Engineer: The target is a histidine kinase from Nitriliruptoria, with this sequence: MSTTIAAILERKGHEVVTIAPEQTVSEVVAALRERGIGALVVVDGDDGVAGIVSERDVVRHLAEVGGDVLLARVADVMTTPVHTCTPQSTMDELTEQMTERRIRHLPVCEDGRLVGIVSIGDVVKERFEELHDHNRQLESYVAGSY

The starting minibinder is: MSEELDEFFASIDDPSQRRMLEDVAREAQERFPNISPRELRRDLKLLELALDAASDGDGDMSEYVEQFAAAIRAQRAASI

Folding the sequences together gives this model.
Amino acid sequence: MSTTIAAILERKGHEVVTIAPEQTVSEVVAALRERGIGALVVVDGDDGVAGIVSERDVVRHLAEVGGDVLLARVADVMTTPVHTCTPQSTMDELTEQMTERRIRHLPVCEDGRLVGIVSIGDVVKERFEELHDHNRQLESYVAGSY
Amino acid sequence: MSEELDEFFASIDDPSQRRMLEDVAREAQERFPNISPRELRRDLKLLELALDAASDGDGDMSEYVEQFAAAIRAQRAASI
């Protein structure tokens, strides 16, 4: 039975850190460092999720424009368009989305509202726990029955 | 090796990553010949994506990659 994104969010928490498109890359770097996270969801007022901006985006643009990247606007460096998922999405669906599109972070939206974010680290951790639980169940069955 | 796994390995451009993923798959299949190729492919795809993140400097992912690879190998070894 596939784990849902809702279950992952219950385990990791629903916190999502956002930033506006008109803010600067300097503010992105500060937020990523302070929170110890790899990406921020870009939210544009009433328009909802506008994009994702990550360490990877900053590094890519740093190579192009040097230190001036810190003065750039989030809108100019963010990854867009952005793909999202829902709390009812399954881990299998999420894995397919992430691998086919090479996505490392997916905002979770419900009824047009941002309710969380999942990363590839969250998915890998969840699958690891599933494998660990399966192995314990199998070992218990063998010890008890055979 | 199943057709689904062969297609997956053929899609991997980095020969070093492909070889590592093939070795993990081979070890899992040797331990449990009836393992589902579809489910094994799913886990290997996740491992590939985690390897990419680690190679881009995601330090947290670097530590987890080895644990995940070991869990994939051991899911059948622990049952023996």

Analyst: Every structure and binding effect discussed here is computed rather than measured.

Engineer: How's binding affected by Phe68→Glu in the binder?

Analyst: Negatively, the predictions say. In the parent, meaning the best design so far, Phe68 on helix 4 rests against the target's Val124, Arg127 and Leu131. Glutamate puts a charge where a nonpolar ring was, which probably suits that patch poorly, though the candidate has no reliable bound structure to confirm it.

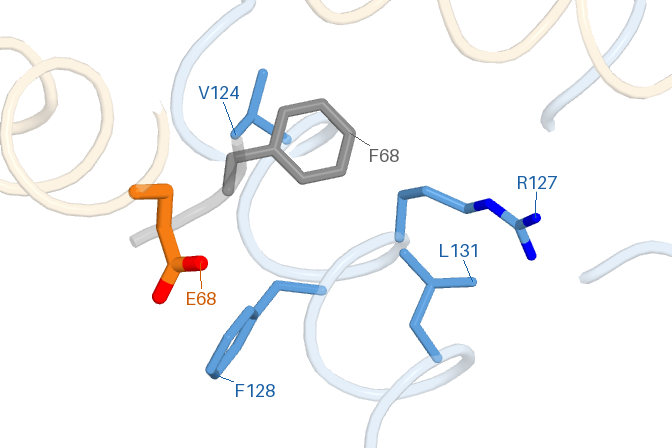
Phe68→Glu overlaid on the parent's pose, with the old side chain gray, the new one orange, and target Val124, Arg127, Phe128 and Leu131 blue. Only one of the repeated predictions is pictured each time, with dashes for its possible hydrogen bonds; some don't hold up in repeat predictions, and the text doesn't count them.

Engineer: How would binding shift if the binder took on Leu49→Tyr and Ala78→His?

Analyst: It is predicted not to shift, so the parent stays. Leu49 on helix 3 meets the target's Met98, Thr99 and Ile120. Tyrosine keeps those and reaches the target's Arg102, Ile103 and Arg104, hydrogen-bonding to their backbone. Binder loop position 78 merely grazes target Asn135 before and Arg127 after. The added contacts bring no evident net gain.

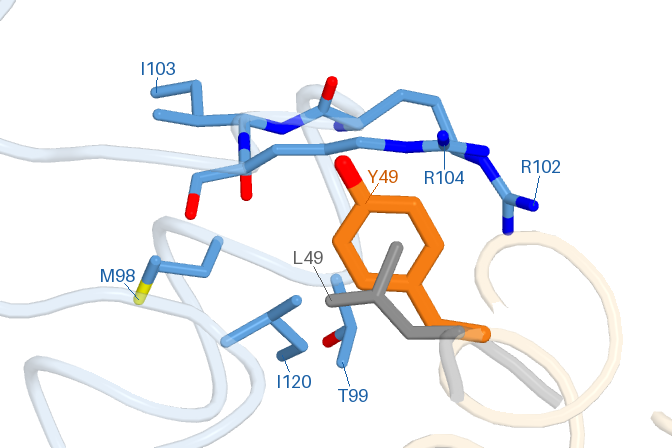
Leu49→Tyr among target Met98, Thr99, Arg102, Ile103, Arg104 and Ile120.

Engineer: Pick the word for the Glu48→Val candidate's binding: stronger or weaker?

Analyst: Weaker, as modelled. Glu48 on helix 3 forms a salt bridge with the target's Arg102, which valine cannot do. The candidate can't be placed with confidence, but losing that charge pair is the likely cause.

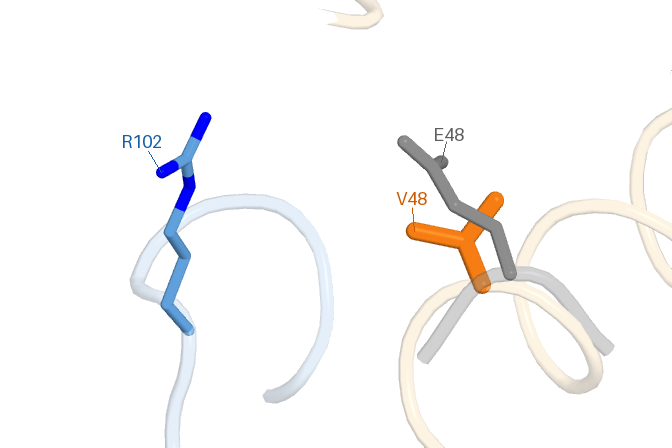
Glu48→Val beside target Arg102.

Engineer: Give a verdict on Tyr64→Leu: tighter, looser, or the same?

Analyst: Much tighter, by prediction, and this candidate becomes the parent. Tyr64 on helix 4 leans on the target's Lys125, while leucine also settles against Gly121 and Val124. Glycine leaves the target helix's surface exposed, and a compact nonpolar side chain may fit there more closely than a long ring. Elsewhere, binder Lys45 gains a salt bridge to target Glu100, and binder Arg76 meets target Leu138.

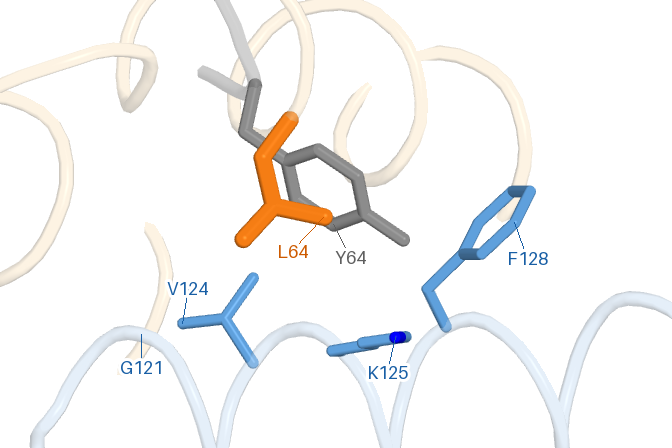
Tyr64→Leu with target Gly121, Val124, Lys125 and Phe128.

Engineer: How's binding affected by Asp43→Glu with Gln67→Thr?

Analyst: Very negatively, according to the predictions. Asp43 on helix 3 pairs with the target's Arg127, and Gln67 on helix 4 lies against its Phe128. No dependable pose emerges for the candidate. Glutamate keeps the charge but lengthens the reach, and threonine is less comfortable in a helix, so either could be responsible.

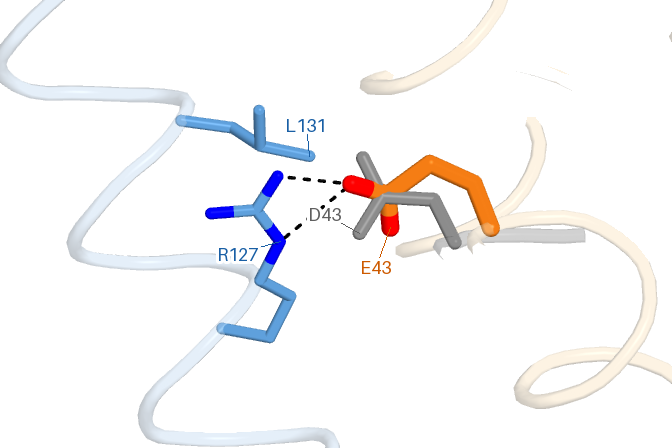
Asp43→Glu near target Arg127 and Leu131.

Engineer: How would binding shift with Asp52→Trp and Ile72→Trp?

Analyst: It is expected to weaken greatly. Asp52 on helix 3 forms salt bridges with the target's Arg102 and Arg104, plus a backbone hydrogen bond with the latter. Ile72 on helix 4 only brushes target Leu131. The candidate's placement is uncertain. Removing the acid from that basic loop is a plausible cost, but the added bulk at either site could matter too.

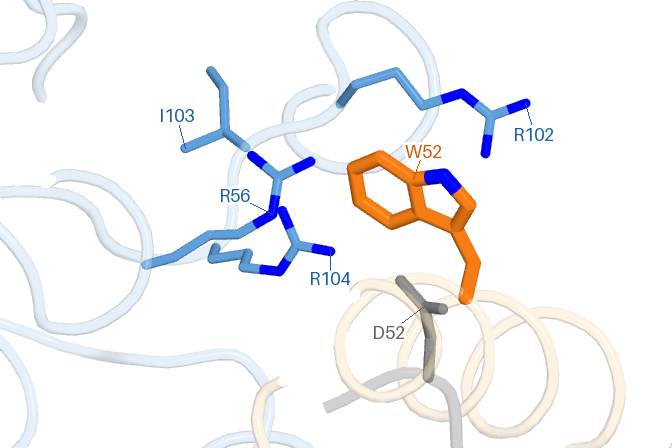
Asp52→Trp with target Arg56, Arg102, Ile103 and Arg104.

Engineer: Stronger or weaker with Ala53→Met and Phe68→Tyr?

Analyst: Weaker, as computed. Position 53 on helix 3 touches the target's Arg104 either way. Tyr68 keeps target Val124, Arg127 and Leu131 but lacks the Phe128 contact that phenylalanine has in this parent. Binder Asp52 also loses its backbone hydrogen bond with Arg104. Either larger side chain might disturb the fit.

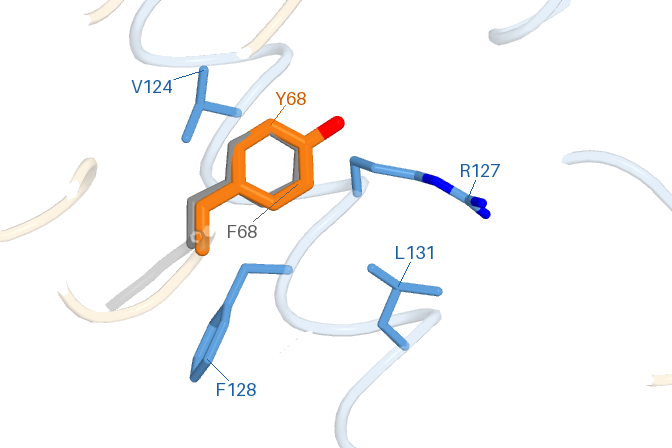
Phe68→Tyr against target Val124, Arg127, Phe128 and Leu131.

Engineer: What's the verdict on Leu46→Ala with Gln75→Asn?

Analyst: Far looser, the predictions say. Leu46 on helix 3 nestles among the target's Thr95, Ile120, Val123, Val124 and Arg127, while Gln75, in the loop after helix 4, rests on its Leu131. Alanine would presumably leave a hollow in the nonpolar centre, but there is no trustworthy pose, and the shorter asparagine may contribute.

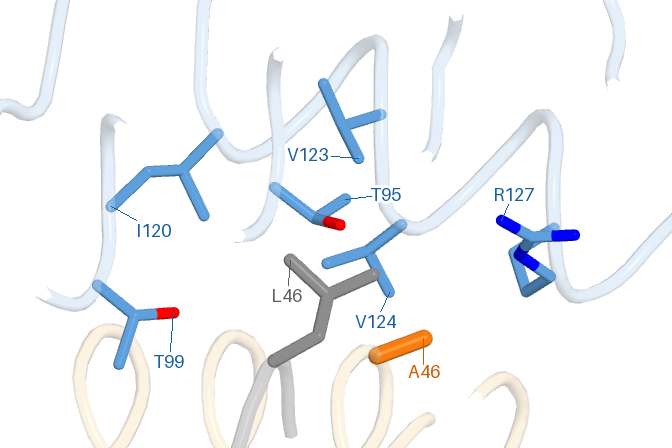
Leu46→Ala among target Thr95, Thr99, Ile120, Val123, Val124 and Arg127.

Engineer: How do Asp43→Ala and Leu49→Arg affect binding?

Analyst: Very negatively, as modelled, and no clear bound arrangement appears. Alanine cannot keep Asp43's salt bridge to the target's Arg127. Arginine brings a positive charge to Leu49's place by target Met98 and Ile120, close to the already positive Arg102. Both look unfavorable, and their effects can't be separated.

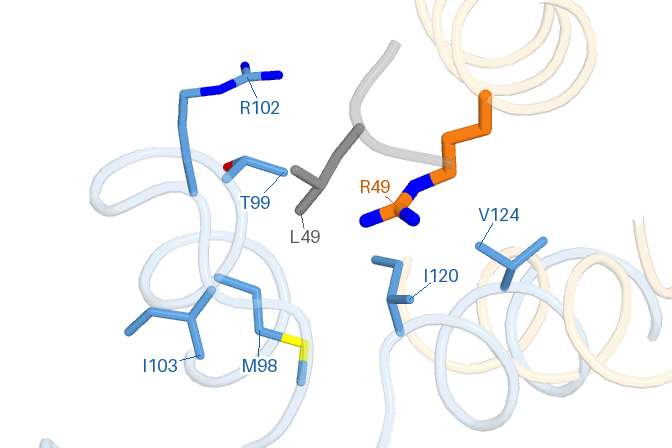
Leu49→Arg overlaid on the parent's pose, near target Met98, Thr99, Arg102 and Ile120.

Engineer: How would binding shift if the binder took on Leu46→Trp and Met61→Asn?

Analyst: It is predicted to weaken sharply. Tryptophan may be too large for Leu46's niche by the target's Ile120, Val123 and Val124. Met61 on helix 4 covers target Gly121, where asparagine would be shorter and more polar. Without a convincing pose, both explanations remain inferences.

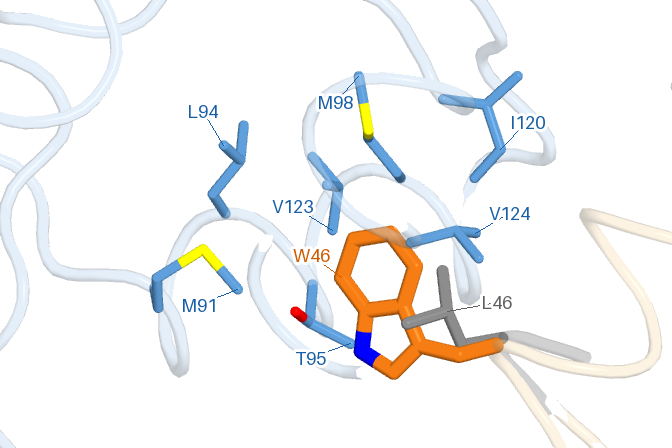
Leu46→Trp overlaid on the parent's pose, near target Thr95, Met98, Ile120, Val123 and Val124.

Engineer: Pick the word for Gln29→His with Asp60→Glu: stronger or weaker?

Analyst: Stronger, by prediction, and both replacements join Leu64 in the new parent. Neither position 29 on helix 2 nor position 60 on helix 4 touches the target consistently, before or after, and binder Arg76 actually loses its contact with target Leu138. The contacts don't explain this gain.

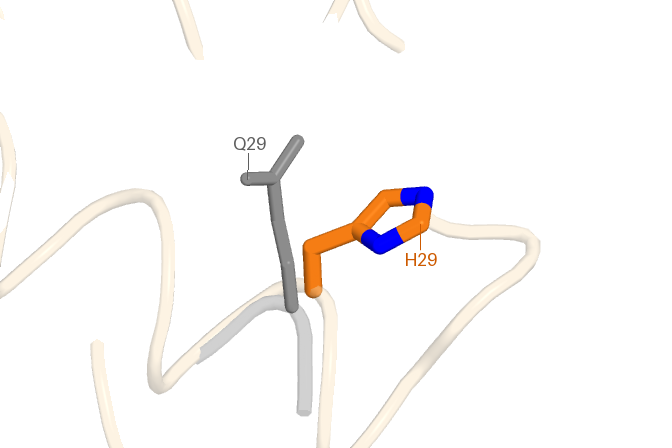
Gln29→His, with no target residue near enough to draw.

Engineer: Tighter, looser, or the same with Lys45→Ile and Ala74→Lys?

Analyst: Much looser, as computed. On helix 3, isoleucine keeps Lys45's contact with the target's Thr99 but gives up the salt bridge to Glu100. Position 74 on helix 4 just skims target Asn135 either way. Binder Leu46 also comes away from target Ile120 and Val124, suggesting that the pair unsettles the central packing.

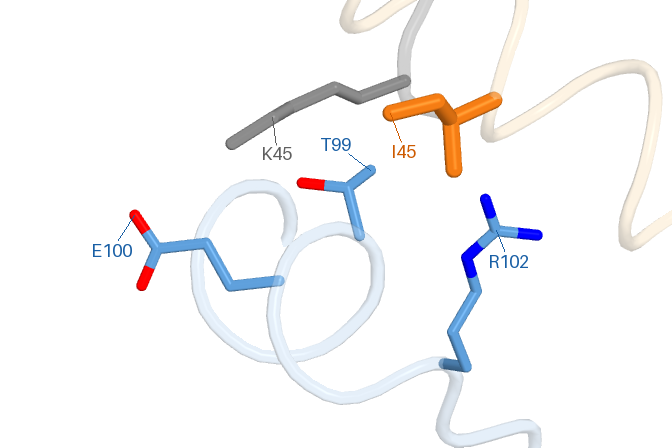
Lys45→Ile beside target Thr99, Glu100 and Arg102.

Engineer: How's binding affected by Glu7→Asp?

Analyst: It isn't, really, in the predictions, so the parent stays. This helix 1 position has no lasting contact with the target in either form, and the charge is preserved.

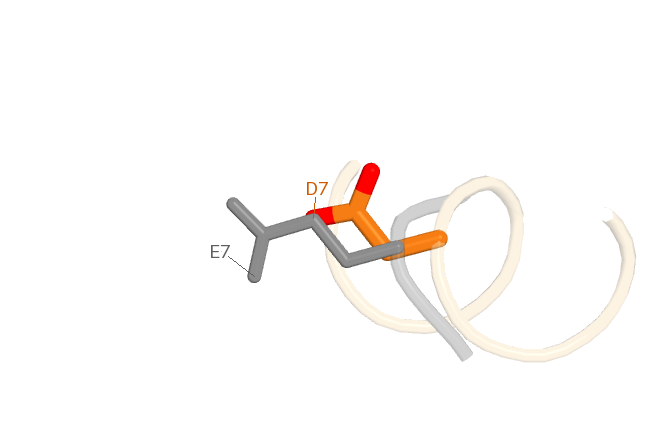
Glu7→Asp, with no target residue within drawing range.

Engineer: How would binding shift with Ala71→Asp and Gln75→Tyr?

Analyst: It is expected to weaken greatly. Ala71 on helix 4 sits against the target's Phe128 and Leu131. Aspartate keeps Phe128, loses Leu131 and hydrogen-bonds to target His132. Position 75 trades its own Leu131 contact for a hydrogen bond to target Arg127. Binder Glu60 gains a salt bridge to target Lys125, but Leu64 leaves target Gly121 and Phe68 leaves target Phe128. The new polar links apparently don't repay the lost packing.

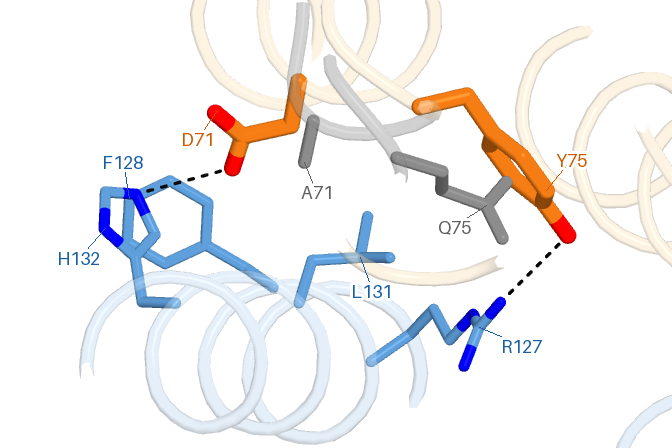
Ala71→Asp and Gln75→Tyr with target Arg127, Phe128, Leu131 and His132.

Engineer: And Ala71→Asp alone: stronger or weaker?

Analyst: Far weaker, as modelled, so this replacement is enough for a large loss. Asp71 again touches the target's Phe128 without Leu131. Binder Glu60 pairs with target Lys125, but the binder's Asp43, Leu46 and Leu64 lose packing against target Arg127, Thr95 and Gly121, respectively. A charge on this nonpolar patch probably shifts how both helices sit.

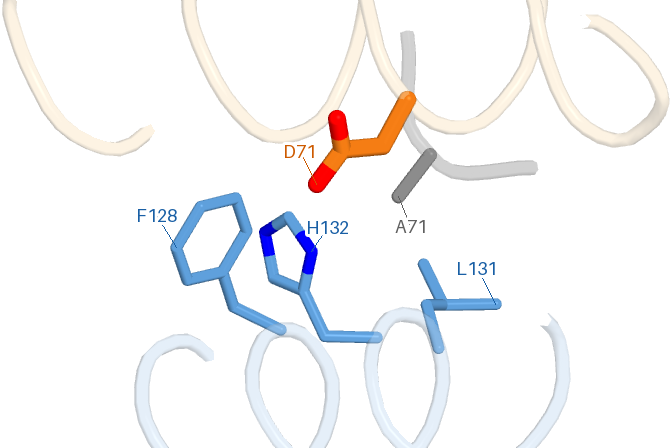
Ala71→Asp near target Phe128, Leu131 and His132.

Engineer: Give a verdict on Leu49→Phe.

Analyst: About the same predicted binding, so leucine stays. Phenylalanine keeps the target's Met98, Thr99, Arg102 and Ile120 and adds Ile103 and Arg104. As with tyrosine, the site seems to accept a ring without rewarding it.

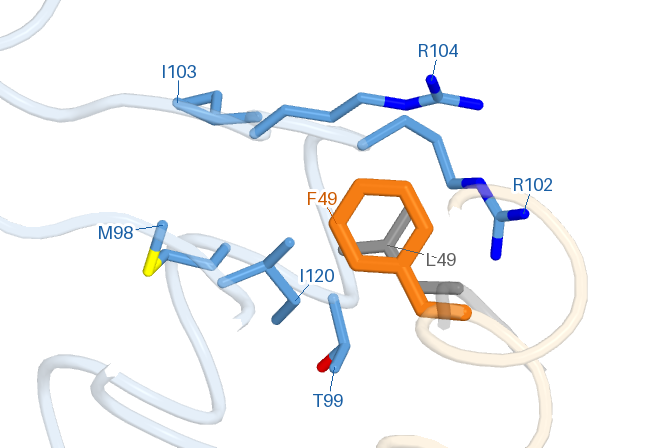
Leu49→Phe among target Met98, Thr99, Arg102, Ile103, Arg104 and Ile120.

Engineer: How does Ala78→Ser affect binding?

Analyst: Hardly at all, by prediction, and it isn't kept. Alanine at this loop position has no stable target contact, and serine only brushes the target's Leu138, probably too lightly to matter.

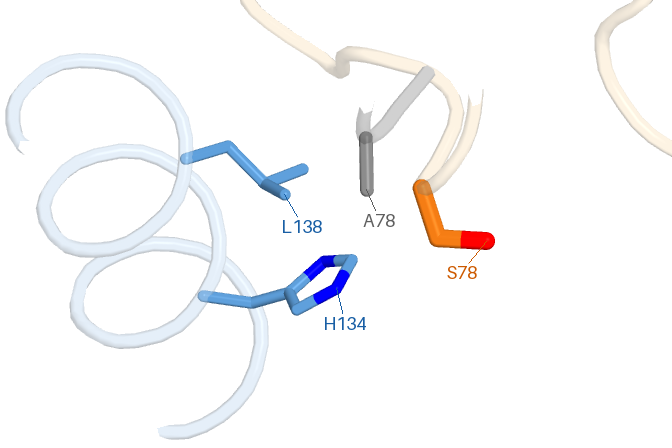
Ala78→Ser near target His134 and Leu138.

Engineer: How would binding shift if the binder took on Arg42→Lys?

Analyst: It is expected to hold about level, and the parent stays. Arg42 on helix 3 forms a salt bridge with the target's Asp92 and touches Thr95, but lies near its positive Arg127. Lysine scarcely reaches Asp92, and binder Asp43 loses packing on Arg127. Reduced repulsion may offset those losses.

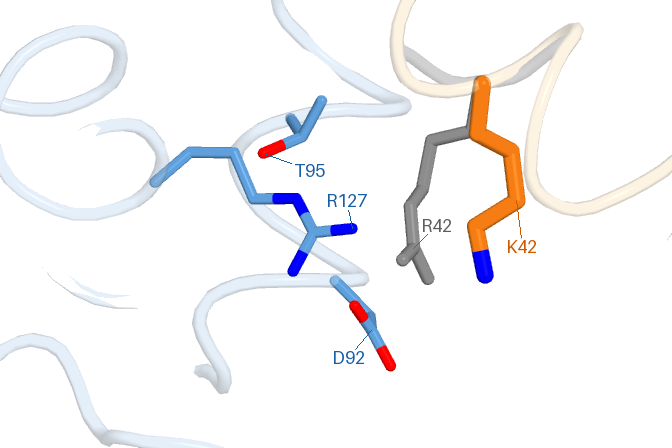
Arg42→Lys with target Asp92, Thr95 and Arg127.

Engineer: Stronger or weaker with Gln75→Tyr and Ser79→Gln?

Analyst: Weaker, the predictions say. Both positions are in the binder's terminal loop. Tyrosine rests on the target's Leu131 as glutamine does, and position 79 makes no consistent contact either way. The contacts offer no clear reason, and neither replacement can be singled out.

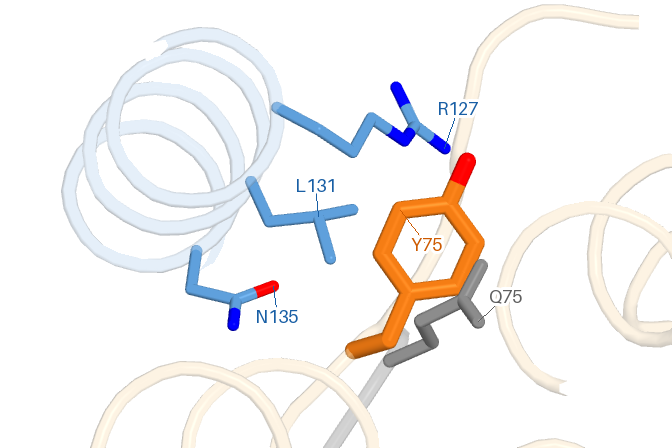
Gln75→Tyr beside target Arg127, Leu131 and Asn135.

Engineer: Which design comes out best overall?

Analyst: The one carrying Tyr64→Leu, Gln29→His and Asp60→Glu. It is predicted to bind far better than the start, with a confidently modelled interface. Its sequence is: MSEELDEFFASIDDPSQRRMLEDVAREAHERFPNISPRELRRDLKLLELALDAASDGDGEMSELVEQFAAAIRAQRAASI

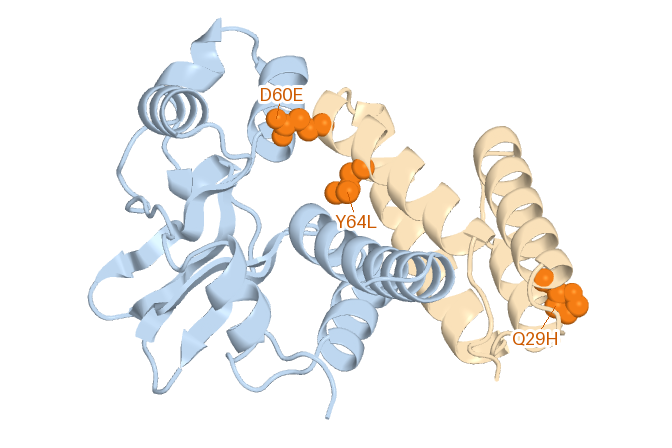
The final complex, with the target pale blue, the binder pale orange, and the side chains from Gln29→His, Asp60→Glu and Tyr64→Leu as orange spheres.

Engineer: What does this target want from a binder?

Analyst: The predictions favor a closely fitted nonpolar centre on binder helices 3 and 4. Leu46 and Leu49 cover the target's surface around Met98, Ile120 and Val123, with room for an aromatic ring at 49. Leucine at 64, against target Gly121 and Val124, gives the clearest gain. Phe68 and the small Ala71 suit the patch around target Phe128 and Leu131.

Around that centre, they favor complementary charges. The binder's Glu48, Asp52 and Asp56 face the target's cluster of Arg56, Arg102 and Arg104, while binder Asp43 pairs with target Arg127 and binder Lys45 with target Glu100. Binder position 42 accepts arginine or lysine. His29 and Glu60 are favored as a pair, for reasons that remain unclear.

They argue against an acid at binder position 68 or 71, and against trading Glu48 for valine. Resizing Leu46, putting arginine at 49, or replacing Asp43, Lys45 or Asp52 also looks risky, though that evidence comes only from paired replacements. Extra contacts alone don't ensure better predicted binding, especially when the central packing suffers.